# Swapping side chains on a minibinder against recombinase NinB

The binder covered a mostly helical patch of the recombinase NinB, where a phenylalanine and a tyrosine lay among alanines, leucines and a few charged side chains. Everything said here about binding comes from computed structures, not from measurements.

Target sequence: MPSRVIRAPDDLAALGRLLFALERPFTVEWRKGADRSHAQNRLMWEWAGQFASQMGDRNAGEVQAEWKLTIGVPILRAENDAFRLFYDKALKPLAYPEKLAAMEYVPVTSQMTVPQMRAFMDAIQRQGAEQGVSLTDPEAAR

Starting binder: ERERLRRTLSRLAREFRRETDRFFARVESKRGDDVDEAEIDREAARLRRMFSRMLEVARRIAAAQ

This is the structural model for those sequences.
């Protein structure tokens, strides 16, 4: 079953055109928010930008790379044997700056289950609180 | 030349992702039964060499700016 995320009026218009062309009868389901796995990844990028803006010492990509390496990798290494073997044998021997650079190319968040991603995002939020960085979800109704 | 280097980096990055996926699949298929650490080490070394090439290309792009 295909799904679509509606972020702007043009997305809604495109959905309308699709639905109009479908052979009837059909059923449509909707829920508030983006697909959970994609939404969490997008929120992580949003938080990296907020963190970088408030701290001023790194750009968003550098912030995200540090989170992946220092928070994401430990989560995966603990729970994913294939990732642990990959990291320990291919990346762990690298110097720290090279490990950071690798985070742009290594599948970290894409390898996470939903609970692992939640743990990752929770740890990021705790780090923000500890450093006085305010992290918000611009798409939340709160 | 900068544009050519960027296309090379993109190709290498796609290849790297494909090869890491293959590594994951192979380890998962051998889970519990096969303990060929030498083969795993060789594959990990290959992945590390691919990544080193990517870093070299990235450095050349930065130097060209």
């Amino acid at each position: 079953m295909p799904s679509r995320v509606i972020r702007a009026p043009d997305d809604l218009a495109a959905l309308g055109r699709l639905l109009f062309a479908l052979e009837r009868p059909f059923t449509v389901e909707w829920r508030k928010g983006a697909d959970r796995s994609h939404a969490q990844n997008r929120l992580m990028w949003e938080w990296a930008g907020q963190f970088a803006s408030q701290m001023g010492d790194r750009n968003a990509g550098e912030v995200q790379a540090e989170w992946k390496l220092t928070i994401g990798v430990p989560i995966l290494r603990a729970e994913n044997d294939a990732f642990r073997l990959f990291y320990d044998k291919a990346l762990k021997p690298l110097a720290y700056p090279e490990k950071l650079a690798a985070m742009e190319y290594v599948p970290v968040t894409s390898q996470m289950t939903v609970p692992q991603m939640r743990a990752f995002m929770d740890a990021i939020q705790r780090q923000g609180a500890e450093q006085g960085v305010s992290l918000t979800d611009p798409e939340a109704a709160r | 030349e900068r544009e050519r280097l960027r296309r090379t980096l993109s190709r290498l990055a796609r290849e790297f992702r494909r090869e890491t996926d293959r590594f994951f699949a192979r380890v998962e298929s051998k889970r519990g039964d096969d303990v060929d650490e030498a083969e795993i080490d060789r594959e990990a070394a290959r992945l590390r060499r691919m990544f080193s090439r990517m870093l070299e290309v990235a450095r050349r792009i930065a130097a060209a700016q």

The 65-residue binder met this surface with two helices, and every residue numbered above 65 below is the target's. Each design was compared with the reference, meaning the best design so far.

## The surface around target Y105

The first design made F51->W + M54->L on helix 2. F51 had rested against target L94, A101, A102 and Y105, and M54 against Y105. Computed binding fell sharply. L54 kept Y105 and binder R59 gained a salt bridge to E98, but W51 lost L94. The larger ring may have fitted poorly, though neither swap was tested alone.

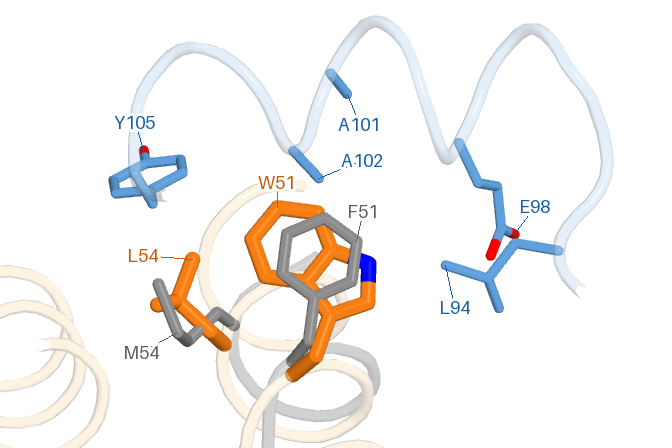
F51->W + M54->L beside target L94, A101, A102 and Y105, with old side chains gray, new ones orange and target residues blue. Dashes in these pictures mark polar contacts in a single prediction; the description keeps to bonds found in a majority of the models.

A13->F + F16->L + F51->W changed three residues that all touched target Y105. The predicted loss was large. The binder could not be placed reliably, leaving no contacts to interpret.

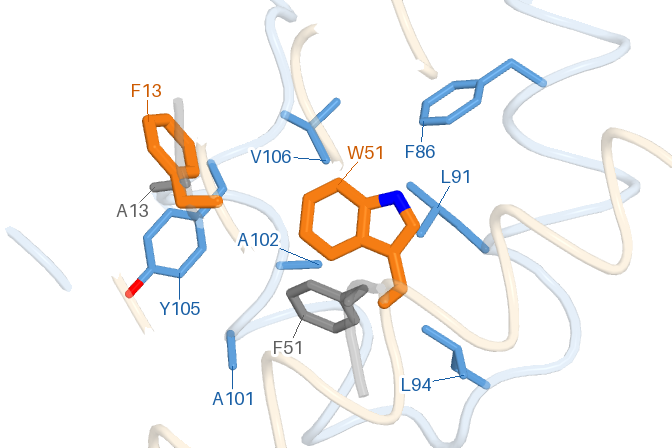
F51->W and A13->F near target L94, A102 and Y105.

A13->W alone enlarged the helix 1 alanine lying against target Y105. Computed binding went far down. W13 still touched Y105, so the contacts offered no explanation, but there may have been little room for so much bulk.

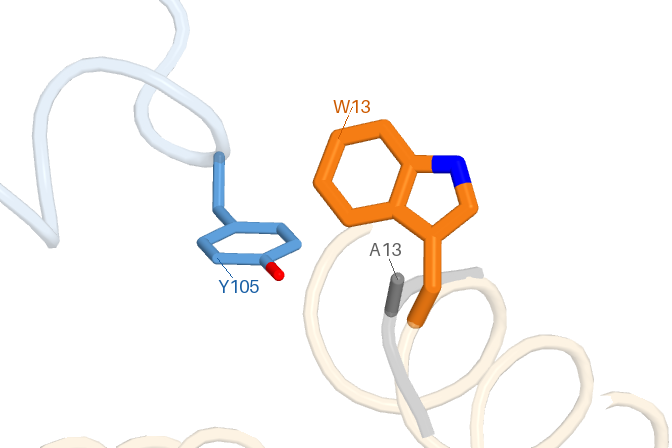
A13->W beside target Y105.

## Around target F86 and K89

In F24->K + E28->M + D41->A, the old F24 had contacted target A82, F83, F86, P107 and Q111. E28 had grazed A82, and D41 had formed a salt bridge with K89. The result was a large predicted loss, with no dependable model of the complex. Putting a charge among nonpolar groups and removing an ion pair could both have contributed.

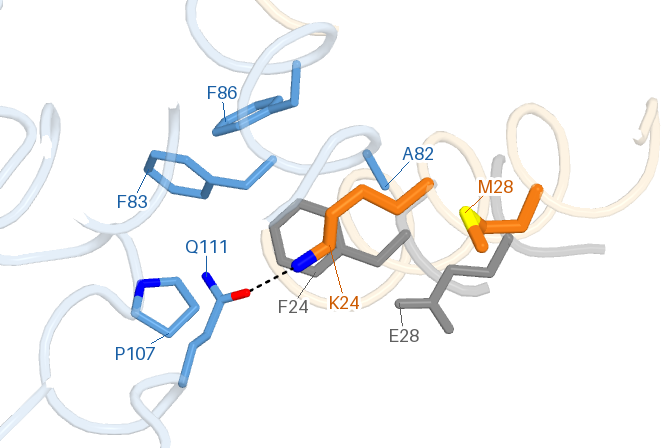
F24->K and E28->M near target A82, F83, F86 and P107.

F23->Y + F51->Q altered two rings, one on target L85 and F86, the other between L94 and Y105. Computed binding dropped steeply, and the binder's position became uncertain. Glutamine was probably a poor substitute for a broad nonpolar face.

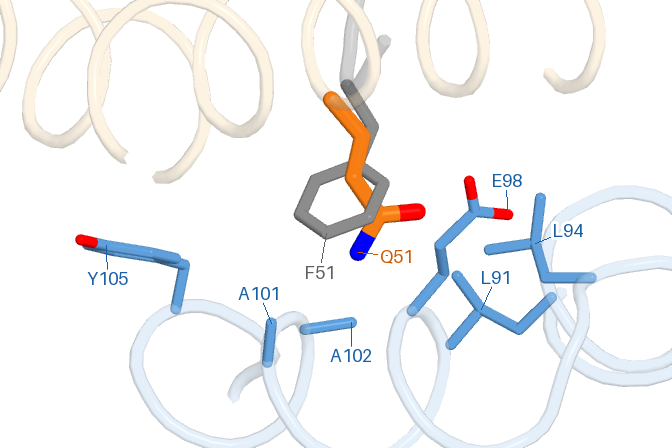
F51->Q among target L94, A101, A102 and Y105.

F23->Y by itself added a hydroxyl to the ring on target L85 and F86. This gave a predicted loss, though a smaller one than the pair had. Y23 stayed on F86 and hydrogen-bonded to its backbone, and binder R59 paired with E98, but neither Y23 nor V27 lay against L85. The new polar contacts apparently did not repay the lost packing.

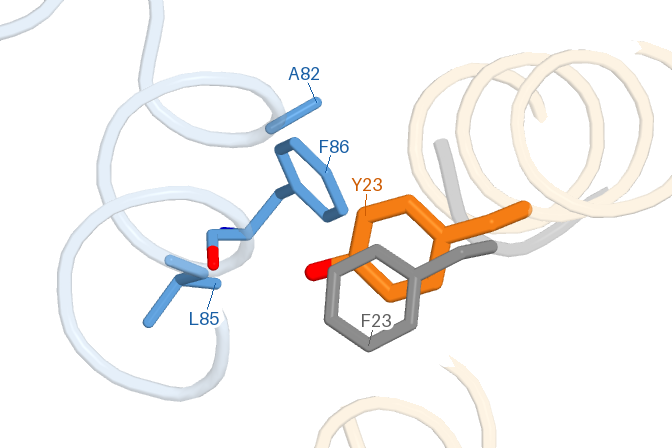
F23->Y beside target A82, L85 and F86.

Next came F16->M + L47->I + R48->K. F16 had touched target Y105 and L47 had touched F86, while R48 had leaned on A90 and hydrogen-bonded to the K89 backbone. A large predicted loss followed, without a trustworthy binding geometry. Each swap kept its broad chemical class, which suggested that exact shape or hydrogen bonding mattered somewhere in the set.

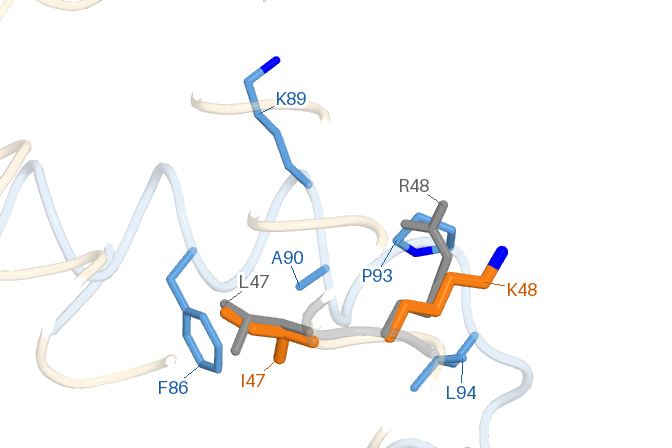
R48->K and L47->I near target F86, K89 and A90, with the variant overlaid on the earlier design's pose.

F24->I + I40->V + A64->L shrank both the ring reaching from target A82 to Q111 and the isoleucine on K89. A64 had no stable target contact. Computed binding went up, and this design became the reference. I24 kept only F86 and Q111, while V40 touched K89 and L85, which F23 no longer reached. Smaller side chains may have let the helices settle better, but no single swap could be credited.

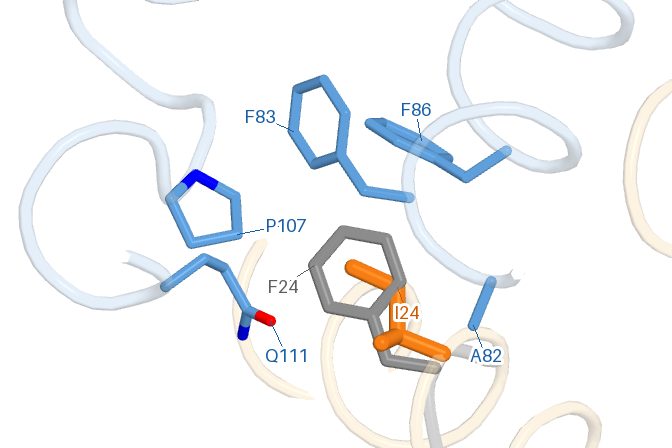
F24->I near target F83, F86 and Q111, with the old binder overlaid on the new pose.

V40->L + A44->G changed two helix 2 residues, V40 on target L85 and K89, and A44 on K89 and A90. A predicted gain made this the new reference. Both new residues only brushed those partners, but F23 now reached L85 and K89, and R48 reached P93. Glycine usually costs helix stability, yet losing a methyl here may have let its neighbours approach the target. Its effect could not be separated from the leucine's.

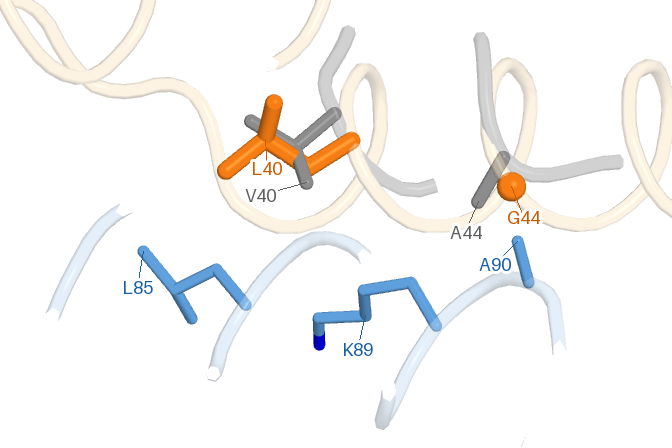
V40->L + A44->G beside target L85, K89 and A90.

## Around target Y105 and P107

R17->F + F51->Y + M54->I replaced R17 on target P107, M54 on Y105, and F51 on L94, E98, A101, A102 and Y105. Computed binding went down heavily. F17 and I54 kept their partners, while Y51 lost A101 and hydrogen-bonded to the backbone of E98 and A102. Elsewhere, binder D21 bonded to Q111 and I24 reached F83, but F23 left K89. Accommodating the hydroxyl may have shifted the binder, although the other swaps could share the blame.

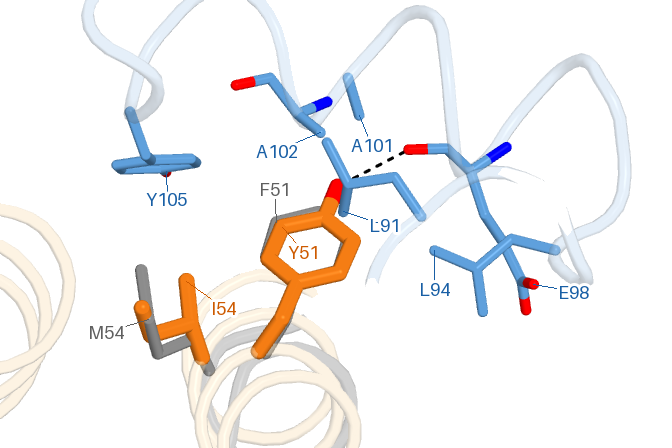
F51->Y and M54->I near target L94, E98, A102 and Y105.

T20->I changed a threonine lying on target F86 and P107. Computed binding rose, and the swap was carried into the reference. I20 kept both contacts, R17 moved from P107 to Y105, and R48 added a hydrogen bond to the A90 backbone. Isoleucine branches like threonine but lacks the hydroxyl, which likely suited these two nonpolar rings.

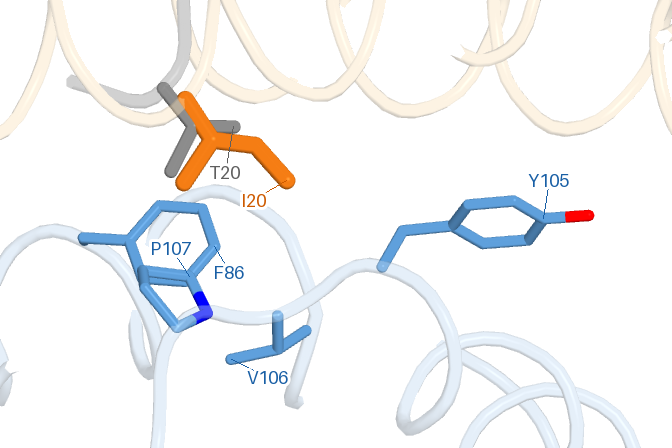
T20->I beside target F86, Y105 and P107.

## From target A82 across to E98

E28->V removed a charge that sat against target A82. Computed binding stayed about level, so the reference stood. V28 only skimmed A82, suggesting that this edge contact mattered little.

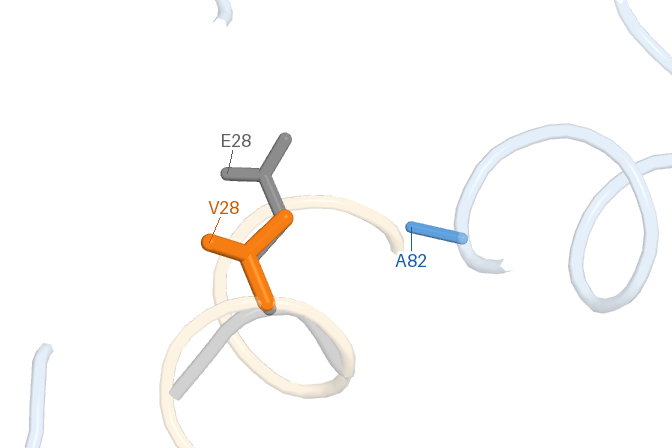
E28->V beside target A82, with the old binder overlaid on the new pose.

I24->E put an acid in place of the isoleucine on target F86 and Q111. There was no clear predicted gain or loss, and I24 stayed. E24 lay against A82 instead, V27 picked up L85, and R17 lost Y105. The flexible glutamate may have kept its charge in solvent while its methylenes did the packing.

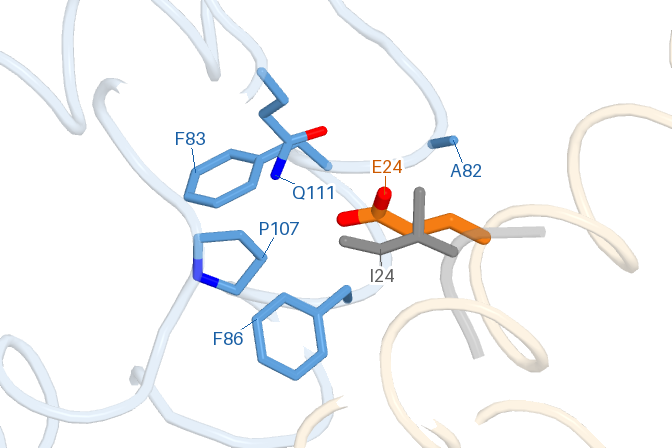
I24->E near target A82, F86 and Q111.

F51->V cut back the ring that spanned target L94, E98, A101, A102 and Y105. The outcome was a predicted loss. V51 reached only A102. Helix 1 contacts shifted too, with F16 gaining V106, R17 trading Y105 for P107 and S110, and I24 losing F86 and Q111. Valine was presumably too short to fill the site.

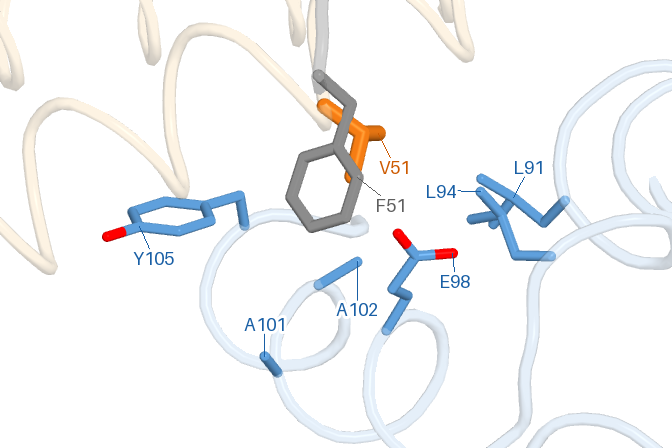
F51->V among target L94, E98, A101, A102 and Y105.

E37->Q + L40->Q + D41->N put neutral amides around target K89, where both acids had made salt bridges and L40 had packed. Computed binding fell a long way. N41 hydrogen-bonded to K89, but the glutamines hardly reached it. R17 also lost Y105, and R48 its bond to A90. Losing charge pairing and nonpolar cover together was the likely cause.

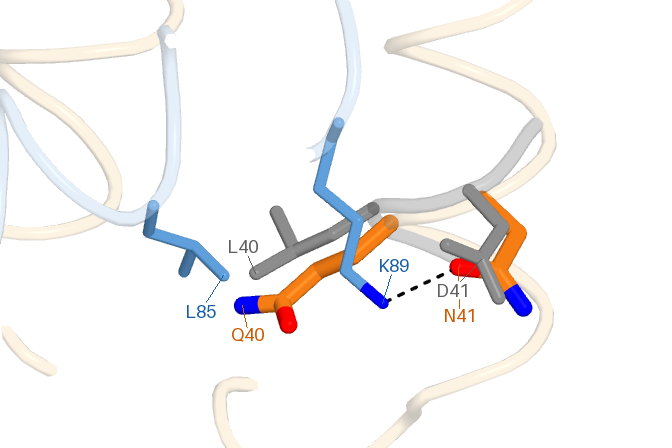
L40->Q and D41->N beside target L85 and K89.

R18->A + R22->A + V57->T changed three residues with no lasting hold on the target. Computed binding was essentially unchanged, and the swaps were not kept. The new residues made no regular contacts either, while L55 slipped off target E98 at no apparent cost.

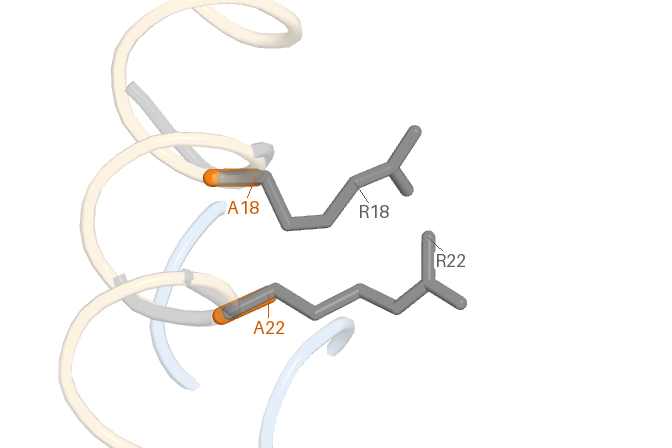
R22->A and R18->A, with the old binder overlaid on the new pose and no target residue near enough to draw.

L55->Q replaced the leucine on target E98 with a polar residue. Computed binding held roughly steady, leaving the reference in place. Q55 lightly touched E98 and A101, as might be expected of a tolerant rim position.

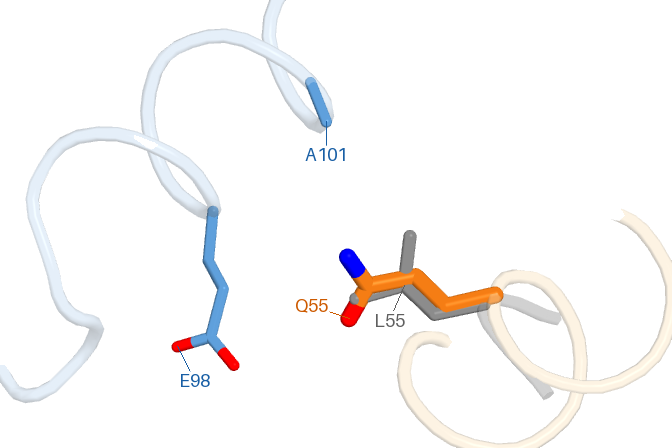
L55->Q beside target E98 and A101.

## The whole interface

The best design was the one that introduced T20->I. Relative to the start it carried T20->I + F24->I + I40->L + A44->G + A64->L, with a large predicted gain and a confidently modelled interface.

Final binder: ERERLRRTLSRLAREFRREIDRFIARVESKRGDDVDEAELDREGARLRRMFSRMLEVARRIAALQ

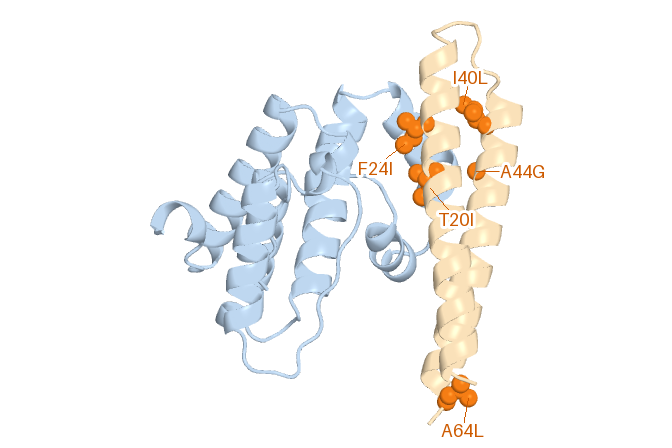
The final complex, with the target pale blue, the binder pale orange and side chains that differ from the start as orange spheres.

The predictions favored nonpolar cover for target F86, supplied by binder I20, F23 and L47, and a phenylalanine at binder 51 between target L94 and Y105. Around target K89 they favored acids at 37 and 41, L40 together with G44, and R48 bonding to the backbone, though these positions were only changed in groups. Position 24 did not need a ring, as isoleucine and glutamate fared alike, and positions 18, 22, 28, 55 and 57 tolerated the swaps tried.

The single swaps that lowered computed binding were tryptophan at 13, tyrosine at 23 and valine at 51. Every combination that replaced F51 also brought a predicted loss, as did surrounding target K89 with amides. Overall, the predictions favored well-fitted nonpolar side chains and paired charges, and disfavored trading either for a new hydrogen bond.